User: The target is the phosphocarrier protein HPr from Poribacteria bacterium.

Target sequence (residues unprefixed): MATSNVPLLHRLSFRSGSEVMVEKTVTVQNVSGLDMQTAAMIAENSGRFQADIYLQQGSMRANAKSVMGVMMLAARRGSELTIIANGEDEEIAMVRMESLLTEAFEVEVTSP

Starting antibody Fv (heavy H: and light L:, each numbered sequentially): VH: QVQLVQSGAEVKKTGSSVKVSCKASGYDFTLLLIHWVRQAPGQALEWMGHFRIYRGTTKYNDKFKGRVTLTVDRSMSTAYMELSSLRSEDTAMYYCKTLAGISSYWGQGTMVTVSS VL: DIVMTQSPDSLAVSLGERATINCKSSQSLYNSDSGKNKLTWYQQKPGQPPKLLIYWASTLASGVPDRFSGSGSGTDFTLTISSLQAEDVAVYYCQNGNPDVLTFGQGTKVEIK

Reply: Every structure and effect described here is computed, not measured.

User: L:D33 hydrogen-bonds to and rests against the target's Y54. Characterise the predicted binding outcome of L:D33E.

Reply: Predicted binding is essentially unchanged, so the starting design remains the baseline. The longer glutamate still lies against Y54 but trades the hydrogen bond for a salt bridge with R61, perhaps an even exchange.

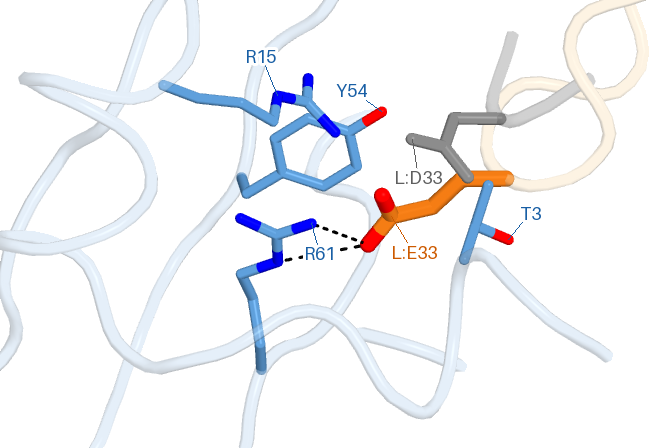
L:D33E near T3, R15, Y54 and R61, with the old side chain gray, the new one orange and target residues blue. Here and below, any dashes link polar atoms that lie close in one sampled model; the text counts only contacts that most of the models share.

User: H:I102, in CDR-H3, packs against R48 and F49. Assess whether H:I102L damages modelled binding.

Reply: It doesn't; modelled binding improves, and this becomes the baseline. Leucine keeps both contacts and adds Q50, which L:Y55 now also touches. Branching farther from the backbone probably fits this end of the target's helix better.

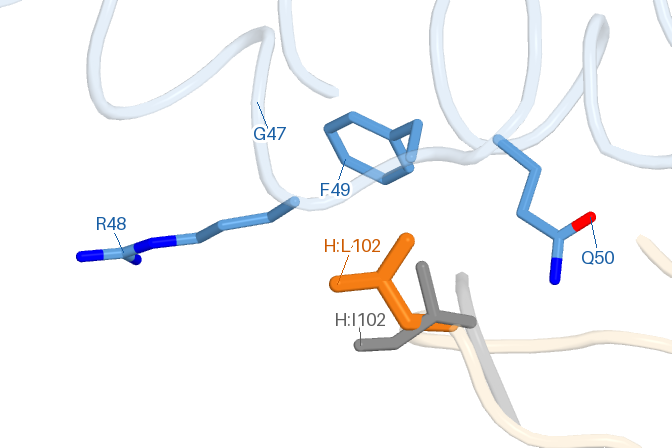
H:I102L beside G47, R48, F49 and Q50.

User: L:Y30, in CDR-L1, has no consistent contact with the target. Does L:Y30L strengthen the predicted hold?

Reply: No, predicted binding stays roughly where it was, as does the baseline. Leucine makes no lasting contact either, which likely explains the indifference.

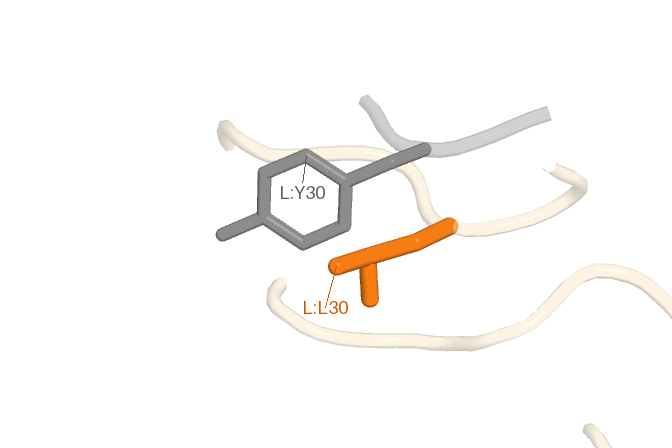
L:Y30L, with no target residue close enough to draw.

User: L:D100, in CDR-L3, also lacks a regular partner. Does L:D100R favour or disfavour computed binding?

Reply: Neither, it seems, so aspartate stays. Arginine forms a hydrogen bond to N86 and a salt bridge with E90. These may only repay the cost of immobilising a long side chain and stripping its water.

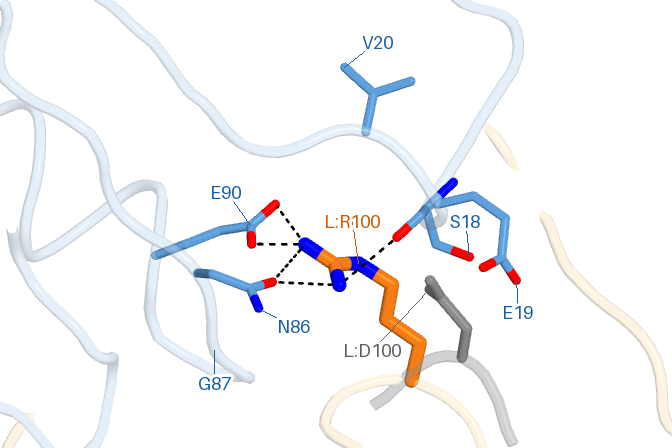
L:D100R among S18, E19, V20, N86, G87 and E90.

User: H:L33, in CDR-H1, sits against E88. What is the expected outcome of H:L33F?

Reply: Binding is expected to weaken, and leucine stays. Phenylalanine still touches E88, but H:H35 loses its hydrogen bond to that glutamate and H:R52 stops packing on E90. The ring probably crowds the polar groups around E88.

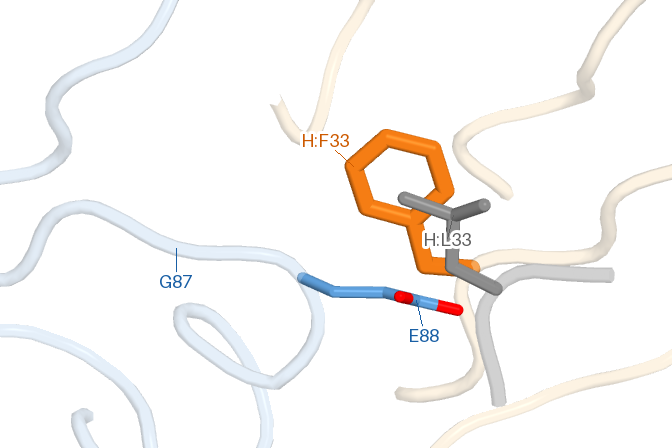
H:L33F next to G87 and E88.

User: H:Y27 touches I92, and H:L102 covers R48, F49 and Q50. L:N31 grazes D52, while L:D33 now rests on Y54 and pairs with R61. Assess whether combining H:Y27L, H:L102M, L:N31R and L:D33T harms predicted binding.

Reply: It does; predicted binding suffers, and all four are dropped. H:L27 loses I92, H:M102 keeps only R48, and L:R31 just brushes E19. L:T33 makes a backbone hydrogen bond with Y54 but no salt bridge. The losses plausibly outweigh the new contacts H:Y54 makes with L9 and L12, though no single substitution can be blamed.

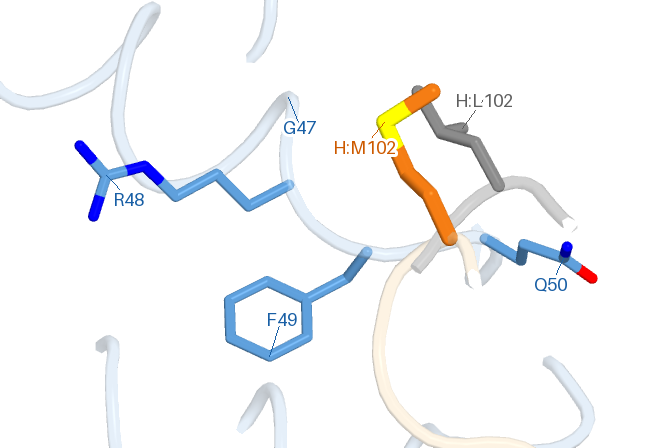
H:L102M beside G47, R48, F49 and Q50.

User: H:L99 packs against Q50, E88 and D89. L:S34 hydrogen-bonds to D52, L:K38 forms a salt bridge with it, and L:A61 has no steady partner. Do H:L99H, L:S34R, L:K38Y and L:A61D together tighten the modelled grip?

Reply: No, modelled binding gets far weaker, and the baseline stands. The binder cannot be placed reliably, so its new contacts are unknown. Altering a central leucine along with two partners of D52 may remove too much support at once.

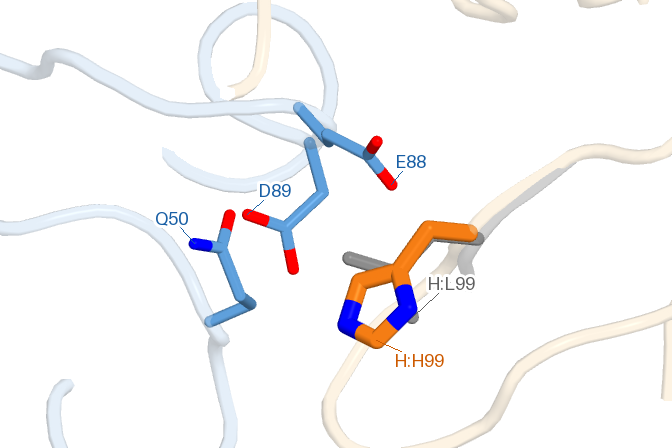
H:L99H with Q50, E88 and D89.

User: H:Y27 still rests on I92, and L:D33 meets Y54 and R61. Does H:Y27F with L:D33E favour or disfavour predicted binding?

Reply: The prediction favours the pair, which joins the baseline. Phenylalanine keeps I92, while glutamate keeps Y54 and the salt bridge and also packs along R61. That extra reach may help, but L:D33E alone was neutral in the starting design, so the credit cannot be assigned.

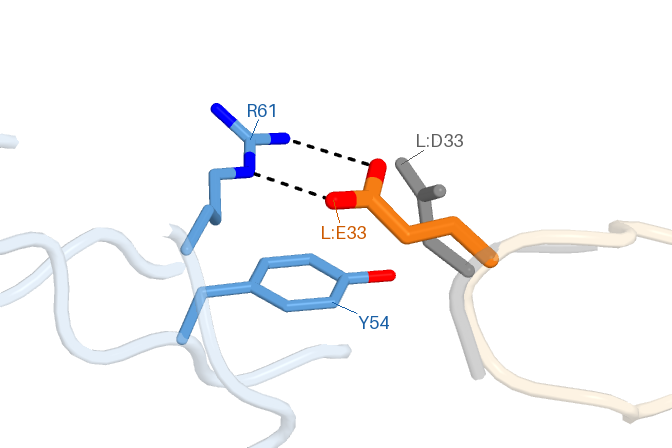
L:D33E beside Y54 and R61.

User: H:L99, in CDR-H3, spans Q50, E88 and D89. Characterise the computed effect of H:L99T.

Reply: Computed binding is impaired, so leucine remains. Threonine touches Q50 and E88 and hydrogen-bonds to the latter, but no longer packs against D89. A polar bond apparently cannot replace leucine's broader nonpolar surface.

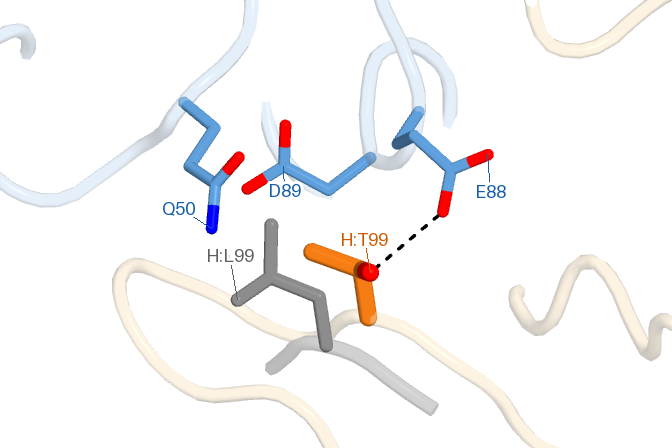
H:L99T against Q50, E88 and D89.

User: H:F27 lies on I92, and L:G97, in CDR-L3, has no stable contact. Assess whether H:F27Y with L:G97I damages predicted binding.

Reply: It doesn't; predicted binding is stable, and the baseline is unchanged. Tyrosine keeps I92 and isoleucine reaches Q50. However, L:Y55 leaves Q50, H:L31 leaves I92, and L:P99 shifts from E88 to G87, so gains and losses may cancel.

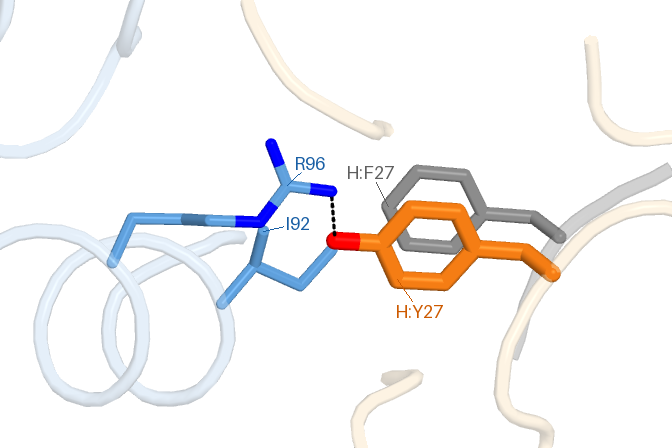
H:F27Y near I92 and R96.

User: H:Y54, in CDR-H2, packs against E91, and H:A100, in CDR-H3, only skims I92. Does adding H:Y54S and H:A100V to that same pair, H:F27Y and L:G97I, strengthen the expected hold?

Reply: Yes, binding is expected to strengthen, and all four enter the baseline. H:S54 hydrogen-bonds to E91, H:V100 and H:Y27 pack on I92, and L:I97 meets Q50. L:P99 and L:D100 also engage R15.

Since the earlier pair was neutral, the gain points to H:Y54S, H:A100V or both, at least in this combination. Valine plausibly covers the hydrophobic I92 better than alanine, while serine gives E91 a compact polar partner.

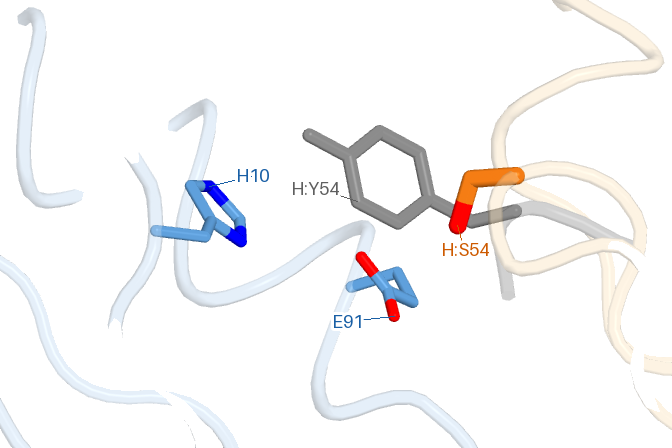
H:Y54S near the target's H10 and E91.

User: H:Y27 contacts I92, and L:I97 contacts Q50. Do H:Y27W and L:I97R together favour or disfavour modelled binding?

Reply: They strongly disfavour it in the prediction, and neither is kept. Tryptophan retains I92, and arginine retains Q50 while adding a salt bridge with E88. Yet L:P99 and L:D100 both lose R15. The larger side chains may shift CDR-L3, though their effects cannot be separated.

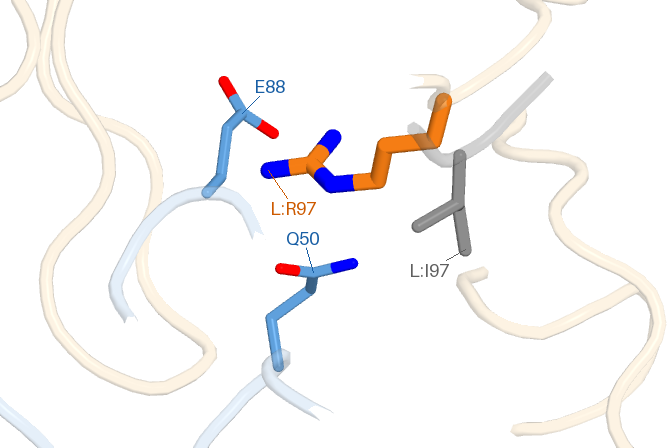
L:I97R beside Q50 and E88.

User: H:R55, in CDR-H2, forms salt bridges with E90 and E91 while lying near the like-charged R15. H:L99 covers Q50, E88 and D89. Characterise the predicted outcome of H:R55N with H:L99H.

Reply: Predicted binding is impaired, and the baseline holds. Asparagine makes no sustained contact. Histidine keeps leucine's partners and hydrogen-bonds to E88, while H:H35 loses its own bond there. Giving up the salt bridges is a likely cost, but histidine may contribute too.

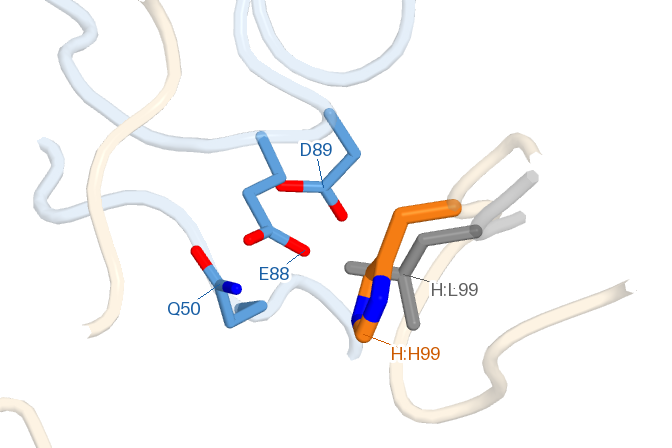
H:L99H among Q50, E88 and D89.

User: H:L99 has those same partners, and L:L102, in CDR-L3, lightly brushes E88. Assess whether H:L99F with L:L102R hurts computed binding.

Reply: It does; computed binding suffers badly, and both leucines stay. Phenylalanine keeps Q50 and E88 but loses D89. Arginine forms a salt bridge with E88, while H:K97 loses its bridge there and H:R55 loses E91. The added bulk and charge probably disrupt an already well-filled site, though either substitution could be responsible.

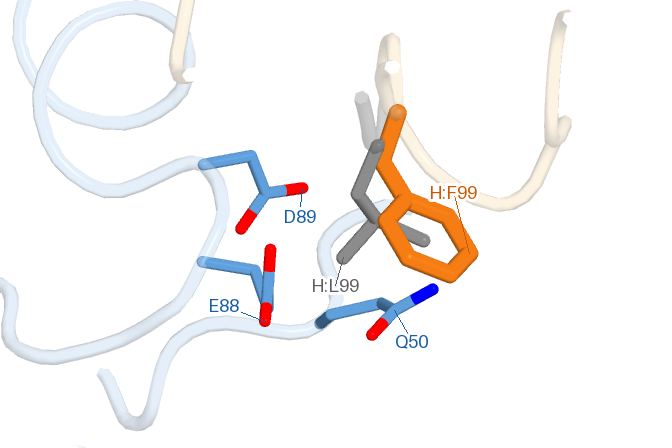
H:L99F against Q50, E88 and D89.

User: L:P99, in CDR-L3, rests against R15 and G87. Does L:P99H strengthen predicted binding?

Reply: No, predicted binding gets much weaker, so proline stays. Histidine finds no steady partner, L:I97 loses Q50, and the salt bridges from L:D100 to R15 and H:R55 to E91 disappear. Proline's rigid ring likely shapes the loop and positions its neighbours.

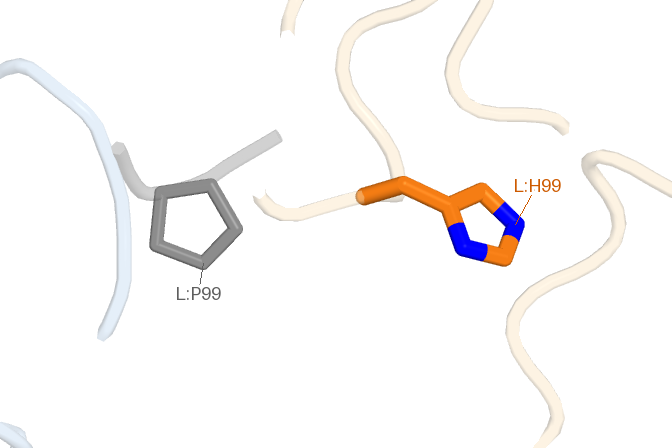
L:P99H, with the old binder laid onto the new pose and no target residue close enough to draw.

User: H:S54 hydrogen-bonds to E91. Does H:S54P favour or disfavour modelled binding?

Reply: Neither, it seems, and serine is retained. Proline packs against E91 instead, and H:R52 stops packing on E90. Serine's hydrogen bond therefore looks dispensable when another compact residue takes its place.

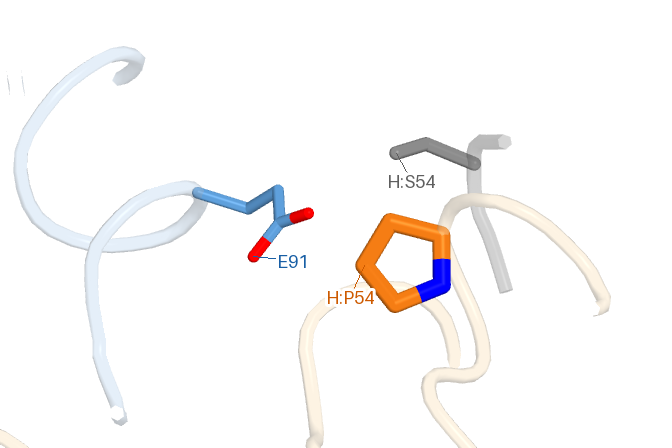
H:S54P beside E91.

User: Which design comes out best overall, and what does this target want from a binder?

Reply: The best carries H:Y54S, H:A100V, H:I102L, L:D33E and L:G97I, with H:Y27 restored. It is predicted to bind far better than the start, with a confidently modelled interface.

Final sequence: VH: QVQLVQSGAEVKKTGSSVKVSCKASGYDFTLLLIHWVRQAPGQALEWMGHFRISRGTTKYNDKFKGRVTLTVDRSMSTAYMELSSLRSEDTAMYYCKTLVGLSSYWGQGTMVTVSS VL: DIVMTQSPDSLAVSLGERATINCKSSQSLYNSESGKNKLTWYQQKPGQPPKLLIYWASTLASGVPDRFSGSGSGTDFTLTISSLQAEDVAVYYCQNINPDVLTFGQGTKVEIK

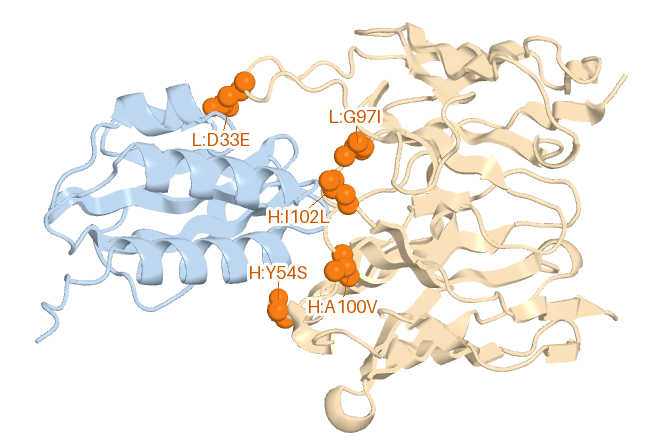
The final complex, with the target pale blue, the binder pale orange and side chains that differ from the start as orange spheres.

The predictions favour positive and hydrogen-bonding partners for the target's acidic stretch: H:K97 and H:H35 at E88, H:R52 at E90, and H:R55 at E90 and E91. Beside them, H:54 accepts a compact serine or proline.

Medium-sized nonpolar side chains suit the surrounding positions: H:L33 against E88, H:L99 across Q50, E88 and D89, H:L102 over R48, F49 and Q50, and L:I97 at Q50. I92 is covered by H:V100 and a tyrosine or phenylalanine at H:27. The light chain supplies complementary charges, with L:K38 at D52, L:E33 at R61 and L:D100 at R15, while L:P99 appears to hold CDR-L3 in place.

The predictions argue against crowding E88 with aromatic rings or extra arginines, shrinking H:L99 to threonine, or replacing L:P99 with histidine. A new salt bridge is not enough to improve predicted binding, and designs that gain one while disturbing established contacts can fare much worse.